# Antibody substitutions at the surface of a Micrococcaceae ribosome-associated protein

The surface this antibody covers mixes hydrophobic side chains with charged and polar ones, spread over loops, strands and a short helical turn. It belongs to a ribosome-associated protein from Micrococcaceae, and the binder is an antibody Fv. Every structure and every effect on binding described here comes from computation, not measurement.

Target sequence: MLVGDNRGMSTKSETLAIRDDMIRLGQALKLANVVEDGVEAREAIQAGDIQVNGETETRRGRQLHAGDVITIPELNLDLRIETA

Starting binder: VH: QVQLQQSDAELVKPGASVKISCKASGYKYKIVFIHWVKQKPEQGLEWIGYIRLDTGTPKYNEKFKGKATLTADKSSSTAYMQLNSLTSEDSAVYFCKMEPSAYWGQGTTLTVSS VL: DIVMTQSQKFMSTSLGNRVSVTCKASQNIGNKLAWFQQKPGQSPKTLIYSASRRHSGVPDRFTGSGSGTDFTLTINNVQSEDLAEYFCQQYYSDPYTFGGGTKLEIK

In silico complex, binder last:
Amino acid sequence: MLVGDNRGMSTKSETLAIRDDMIRLGQALKLANVVEDGVEAREAIQAGDIQVNGETETRRGRQLHAGDVITIPELNLDLRIETA
Amino acid sequence: QVQLQQSDAELVKPGASVKISCKASGYKYKIVFIHWVKQKPEQGLEWIGYIRLDTGTPKYNEKFKGKATLTADKSSSTAYMQLNSLTSEDSAVYFCKMEPSAYWGQGTTLTVSS
Amino acid sequence: DIVMTQSQKFMSTSLGNRVSVTCKASQNIGNKLAWFQQKPGQSPKTLIYSASRRHSGVPDRFTGSGSGTDFTLTINNVQSEDLAEYFCQQYYSDPYTFGGGTKLEIK
Repeated sequence: MLVGDNRGMSTKSETLAIRDDMIRLGQALKLANVVEDGVEAREAIQAGDIQVNGETETRRGRQLHAGDVITIPELNLDLRIETA
Repeated sequence: QVQLQQSDAELVKPGASVKISCKASGYKYKIVFIHWVKQKPEQGLEWIGYIRLDTGTPKYNEKFKGKATLTADKSSSTAYMQLNSLTSEDSAVYFCKMEPSAYWGQGTTLTVSS
Repeated sequence: DIVMTQSQKFMSTSLGNRVSVTCKASQNIGNKLAWFQQKPGQSPKTLIYSASRRHSGVPDRFTGSGSGTDFTLTINNVQSEDLAEYFCQQYYSDPYTFGGGTKLEIK
């Protein structure tokens, strides 16, 4: 449901289905095929290129649950975490 | 190093079709979107659409539906734009632009002349 | 469609000065704004995305500011190589749209 202010909304949005209750941010980027491996994930996250729920996240171990949103500003892409 | 290499300039007659290519290399993320932009002399820039290279899924500016067809060849990391039913209004420089990293191709000049 | 307005079509300045290029959106676009530089005879080059994030390799003297509808590209310590046209673009809503451009002259 879109209500009121759409500031910061990405025009590209996709769902990332996870099997467990939780996924770590670095693992999520690999699962979504954004990066090749853990090294690339860590580099992007530590560089401040990745946001979680609208705020820059620099910890690759950040835990994500259903309803959390990863944003990759350079791709103008949101990934919404959902349980399978 | 990120690079976008576009195909050579084209000189074509009205009513013809043309297919412009854009080969991407050196990109940061495995997900890549290639945007296409039209620039006429002394006029602004117009967004035509984009295509996601790995899926071949396009998105169009409504103004260019029917005029432009976007396709991709994942194995060669190449995006294509076909322009149909060409008129003098289609004469322009066409750029591809990569997302992420926002690098631009060198441009492909299209001249439609009788 | 979202109209992007760059009210100054031409600007003139001297080496070392500070200049500000403005861009106004016809509706709130959050921070979904990019700035491009196009030198004569060249393809565009991306300077800023997300309103204020500098693209890799862009000198610190280029800064972006603003959100919502009013955006500014500031060029500090203007250099001779900054002779170019500057465009804003929104990527908040399809179709993505560009401003009309601002040509910067250096005296």

Heavy- and light-chain residues carry the prefixes H: and L:, while target residues have none. Numbering is sequential along each chain, not by an antibody scheme.

At the start, CDR-H1 covers the target's V34, V35, I72 and L75 and forms salt bridges with E36, D49 and E74. H:E99 pairs with K12 and H:R52 with E14, while the light chain reaches N6, M9, T11, E74 and N76. Each round is compared with the running best, initially this starting design.

## Round 1: L:Y96W

What happens when L:Y96 in CDR-L3 becomes tryptophan?

The predicted effect is negative, and the substitution is dropped. Tyrosine rests against T11 and hydrogen-bonds to T11 and N76, whereas tryptophan only grazes these residues and K12. H:D54 gains a hydrogen bond to N33, but L:K32 loses its bond to N76 and L:Y92 leaves M9. The larger ring may fit this spot poorly.

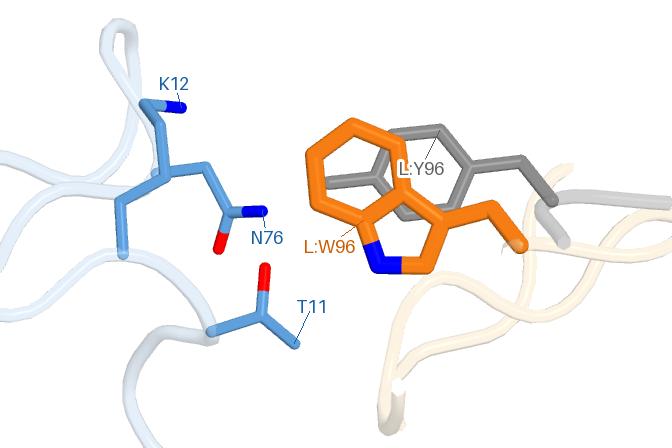
L:Y96W beside T11, K12 and N76, with the old side chain in gray, the new one in orange and target residues in blue. The close-ups each come from a single predicted structure, whose polar contacts are dashed; the description keeps to bonds found in a majority of the models.

## Round 2: L:Y96 retained, H:R52M introduced

How does methionine fare in place of H:R52 in CDR-H2?

It is predicted to diminish binding sharply, so arginine stays. The positive arginine forms a salt bridge with E14 on a target strand. Uncharged methionine cannot do so and finds no lasting contact of its own, although that difference need not be the cause of the drop.

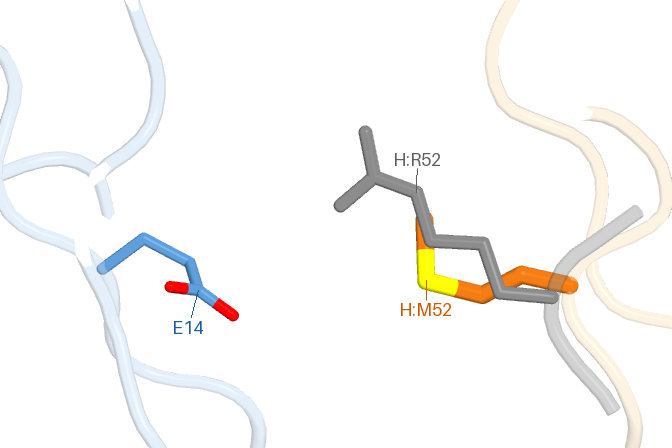
H:R52M, shown with the target's E14.

## Round 3: H:R52P

And if the same arginine becomes proline?

The predicted effect is neutral, and the running best stands. Proline also gives up the E14 salt bridge without a replacement. Elsewhere, L:R53 comes to lie against P73 and H:Y29 loses touch with V35. Since both replacements lack the bridge, its loss alone cannot account for methionine's result, and the contacts leave the difference unexplained.

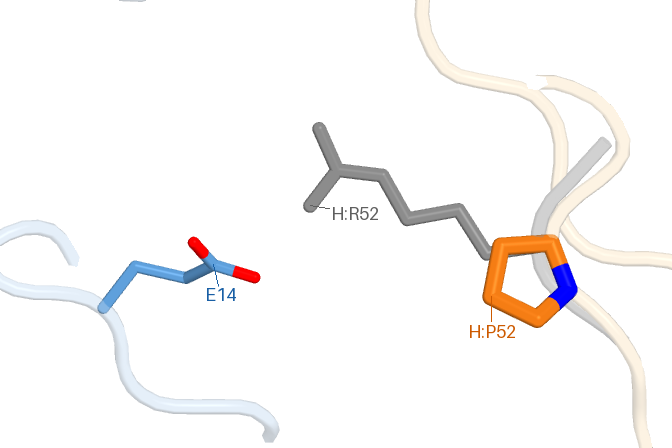
H:R52P, shown with the target's E14.

## Round 4: L:N28I

What does a hydrophobic isoleucine do at L:N28 in CDR-L1?

Predicted binding is about the same, and the substitution is not kept. Neither asparagine nor isoleucine holds a contact with the target, so the added hydrophobic surface appears to go unused.

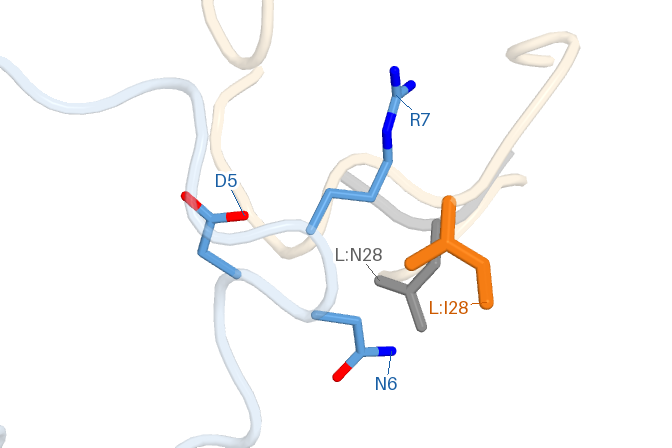
L:N28I with the target's D5, N6 and R7.

## Round 5: H:Y29W and L:Y92P

What comes of pairing H:Y29W in CDR-H1 with L:Y92P in CDR-L3?

Together they are predicted to diminish binding, and neither is carried forward. Tyrosine at H:29 lies against V34, V35, I72, E74 and L75. Tryptophan keeps the hydrophobic partners, extends to A44, D49 and I50, and hydrogen-bonds to E74.

Proline at L:92 gives up tyrosine's packing against N6 and its hydrogen bond to that residue's backbone, sitting against M9 and T11. New hydrogen bonds link H:D54 to N33 and the L:Y91 backbone to T11, while the bond from L:K32 to N76 disappears. Broader contact does not guarantee a better prediction, and either substitution could be responsible.

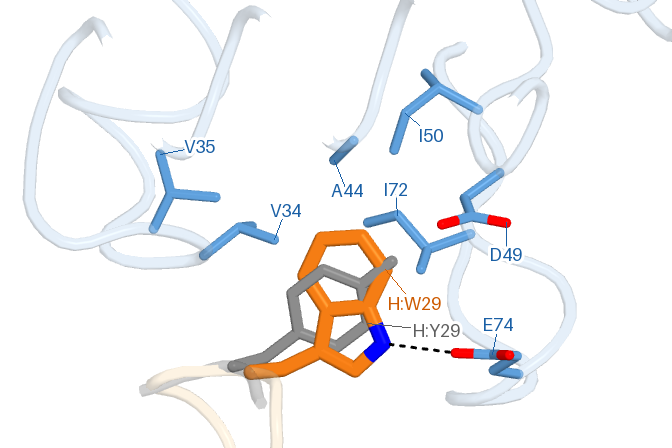
H:Y29W among the target's V34, V35, A44, D49, I50, I72 and E74.

## Round 6: H:Y29S and H:Y50T

How does the design respond when H:Y29 becomes serine and H:Y50 becomes threonine?

The predicted effect is strongly negative, so both tyrosines remain. Serine merely brushes L75, where the ring spanned the hydrophobic patch. Threonine hardly reaches K12, against which H:Y50 rested. H:K28 also loses its salt bridges to D49 and E74, and H:K30 its backbone hydrogen bond with V34. This suggests that the H:Y29 ring helps seat all of CDR-H1, though the two substitutions are not tested separately.

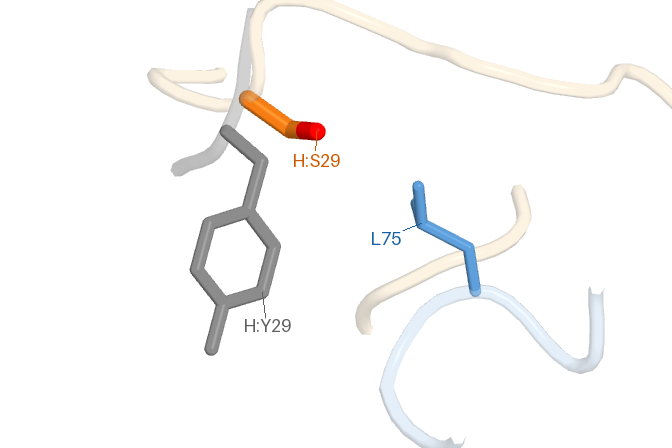
H:Y29S near the target's L75, with the old binder laid onto the new pose.

## Round 7: L:N28R

What about a long, positive arginine at L:N28?

No real change in binding is predicted, and asparagine stays. Arginine could in principle pair with an acidic residue, but like asparagine it forms no persistent contact with the target.

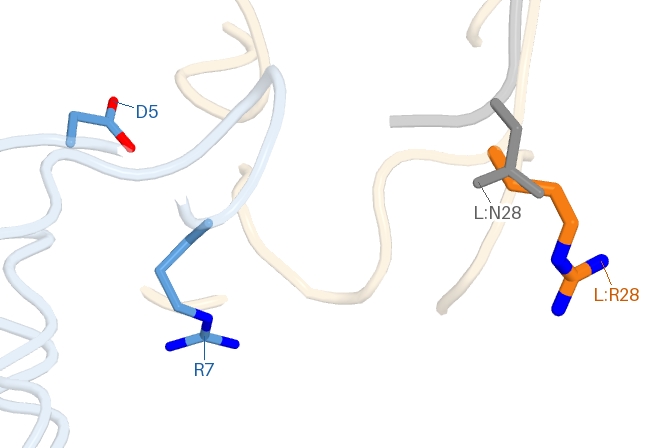
L:N28R with the target's D5 and R7.

## Round 8: L:N28Q

What if L:N28 is lengthened to glutamine?

The predicted effect is again neutral, leaving the running best unchanged. Glutamine does not engage the target either. Nearby, L:K32 gains a hydrogen bond to T11 and the L:Y92 backbone bonds with that of S10, without evident benefit. Hydrophobic, charged and polar side chains all fare alike at L:28.

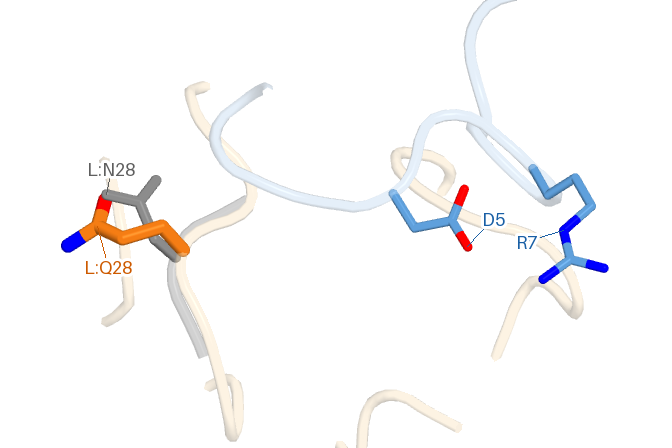
L:N28Q with the target's D5 and R7.

## Round 9: L:Y92T

How does a small threonine do in place of L:Y92?

Predicted binding holds roughly level, and the substitution is set aside. Tyrosine lies against N6 and M9 and hydrogen-bonds to the N6 backbone, while threonine only skims M9, S10 and T11. The ring's contacts with this end of the target therefore seem dispensable.

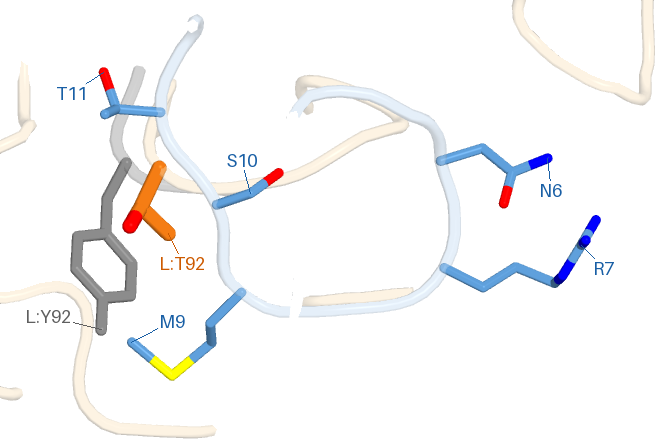
L:Y92T with the target's N6, R7, M9, S10 and T11.

## Round 10: H:Y29S and L:Y96V

What follows when H:Y29S is combined with L:Y96V?

The pair is predicted to diminish binding greatly and is discarded. No reliable bound arrangement emerges, so the new contacts cannot be described. The substitutions remove the ring covering the hydrophobic patch and the ring that meets T11 and N76. Both variants with H:Y29S fare very poorly, which points toward that position without isolating it.

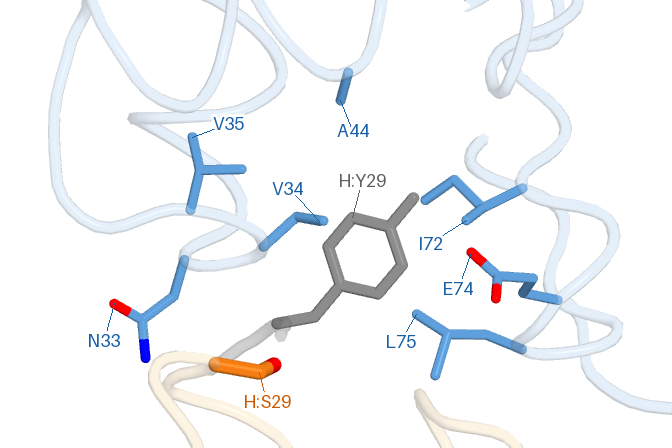
H:Y29S, with the variant laid onto the earlier design's pose beside N33, V34, V35, A44, I72, E74 and L75.

## Round 11: L:G30D

What does a negative charge do at L:G30 in CDR-L1?

Its predicted effect is negligible, so glycine stays. Glycine lightly touches R7 and G8. Aspartate might be expected to pair with R7, but it settles on no target partner, and L:Y92 loses contact with M9.

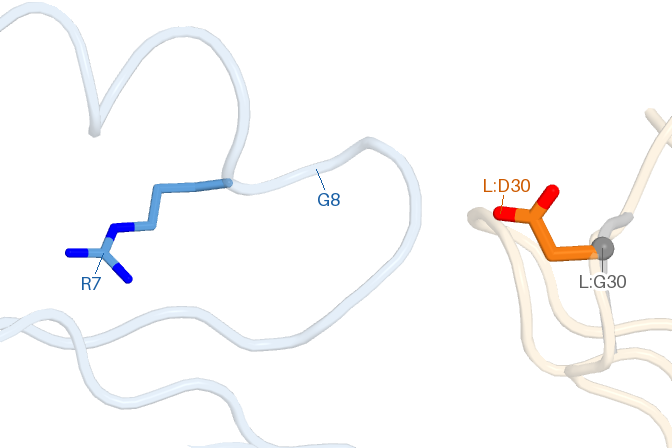
L:G30D with the target's R7 and G8.

## Round 12: L:G30Y

And a bulky tyrosine at L:G30?

Binding is predicted to stay much as it is, and the running best holds. The ring finds no stable contact to replace glycine's faint ones. H:Y29 parts from V35, L:Y92 from M9, and L:K32 loses its hydrogen bond to N76, suggesting that these contacts are not essential.

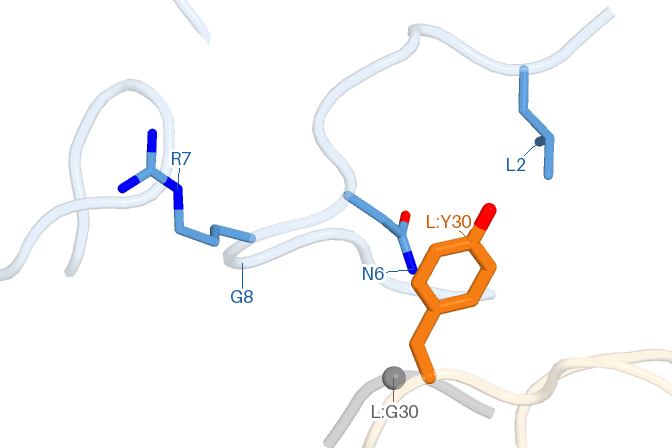
L:G30Y with the target's L2, N6, R7 and G8.

## Round 13: L:S50T

What changes when L:S50 in CDR-L2 becomes threonine?

The predicted effect is neutral, and serine is retained. Both side chains make only glancing contact with P73, so the extra methyl group seems to add little. L:Y92 again slips away from M9.

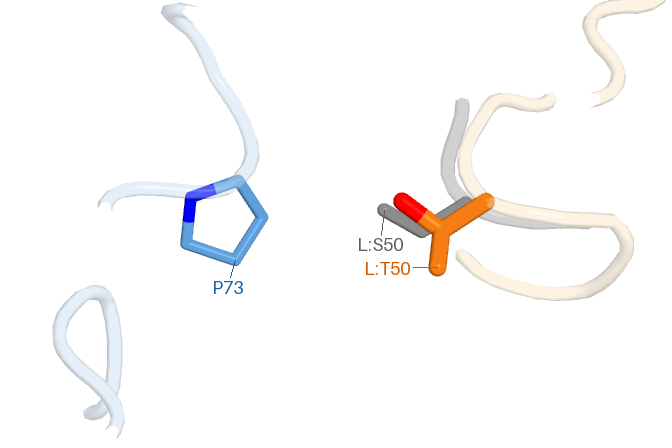
L:S50T beside the target's P73.

## Round 14: L:G30W and L:Y92W

How do tryptophans fare at both L:G30 and L:Y92?

They leave predicted binding about where it was, and neither is kept. Tryptophan at L:30 reaches the target's L2, replacing glycine's light touch on R7 and G8. At L:92, tryptophan keeps M9 and trades the N6 contacts for a backbone-to-backbone hydrogen bond with T11. Extra aromatic bulk near the target's N-terminus brings no apparent net gain.

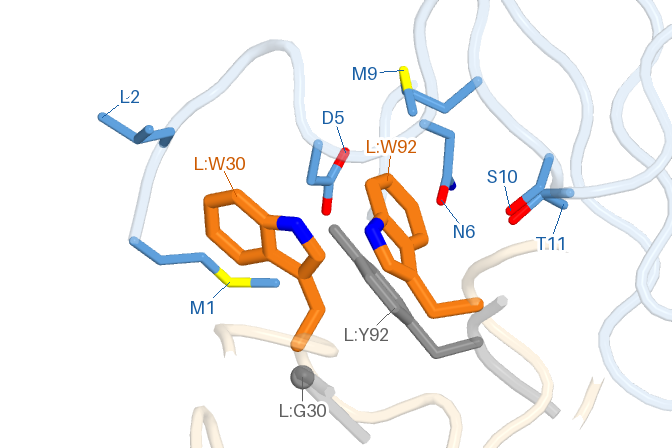
L:Y92W and L:G30W with the target's M1, L2, D5, N6, M9, S10 and T11.

## Round 15: H:S101I and L:Y96F

What results from H:S101I in CDR-H3 together with L:Y96F?

The predicted effect is positive, and this pair becomes the running best. Serine scarcely reaches E74, whereas isoleucine sits against it, plausibly using the nonpolar part of the glutamate side chain. Phenylalanine keeps a ring against T11 but lacks the hydroxyl for tyrosine's hydrogen bonds to T11 and N76.

H:E99 now touches and hydrogen-bonds to N76, perhaps compensating, and H:P100 gains contact with P73. The contacts of H:Y29 with V35 and L:Y92 with M9 are lost. Neither substitution can be credited alone, but the L:Y96 hydroxyl is dispensable in this combination.

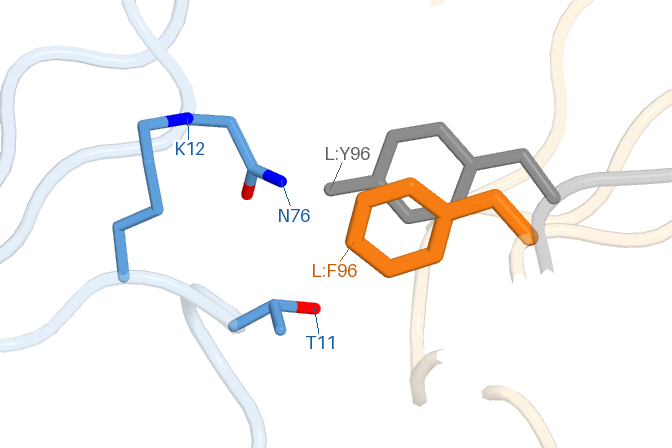
L:Y96F beside the target's T11, K12 and N76.

## Round 16: H:P100L

With H:S101I and L:Y96F in place, what does leucine do at H:P100 in CDR-H3?

It is predicted to boost binding and is carried forward. Proline lies along P73, E74, L75 and N76. Leucine concentrates on E74, resting against it and forming a backbone-to-backbone hydrogen bond. Unlike proline, leucine has a backbone NH to donate, which may explain the gain. L:Y92 regains M9, while H:E99 and the L:Y91 backbone lose their hydrogen bonds to N76.

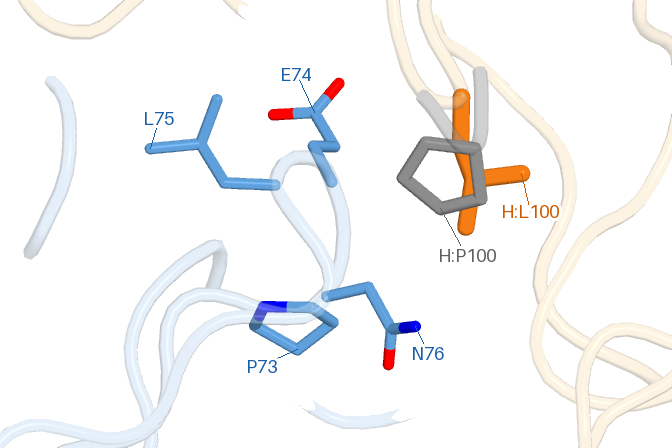
H:P100L with the target's P73, E74, L75 and N76.

## The resulting design

The overall best carries H:P100L, H:S101I and L:Y96F. It is predicted to bind better than the starting design, with a confidently modelled interface.

Final binder: VH: QVQLQQSDAELVKPGASVKISCKASGYKYKIVFIHWVKQKPEQGLEWIGYIRLDTGTPKYNEKFKGKATLTADKSSSTAYMQLNSLTSEDSAVYFCKMELIAYWGQGTTLTVSS VL: DIVMTQSQKFMSTSLGNRVSVTCKASQNIGNKLAWFQQKPGQSPKTLIYSASRRHSGVPDRFTGSGSGTDFTLTINNVQSEDLAEYFCQQYYSDPFTFGGGTKLEIK

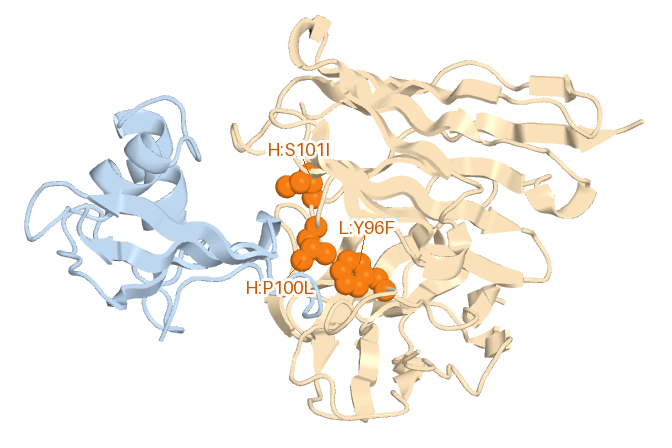
The whole final complex, with the target in pale blue, the binder in pale orange and side chains that differ from the start as orange spheres.

## What this target wants from a binder

The predictions favor close coverage of E74 and the hydrophobic patch beside it. The best design keeps tyrosine at H:29 against V34, I72 and L75, with H:I31 alongside. In CDR-H3, it places aliphatic side chains at H:100 and H:101 against E74, with a backbone hydrogen bond from H:100.

Complementary charges surround this core: H:K28 meets D49 and E74, H:K30 meets E36, and H:E99 meets K12, which H:F33 and H:Y50 also cover. These charge pairs persist but are not individually tested. H:R52 pairs with E14, yet proline is tolerated there while methionine is strongly disfavored.

At L:96, the predictions favor a single aromatic ring, tyrosine or, alongside H:S101I, phenylalanine. They argue against tryptophan there, against the H:Y29W and L:Y92P pair, and most strongly against combinations that shrink H:Y29 together with H:Y50 or L:Y96. The other substitutions tried at L:28, L:30, L:50 and L:92 make little predicted difference, so added bulk or charge along that edge offers no evident advantage.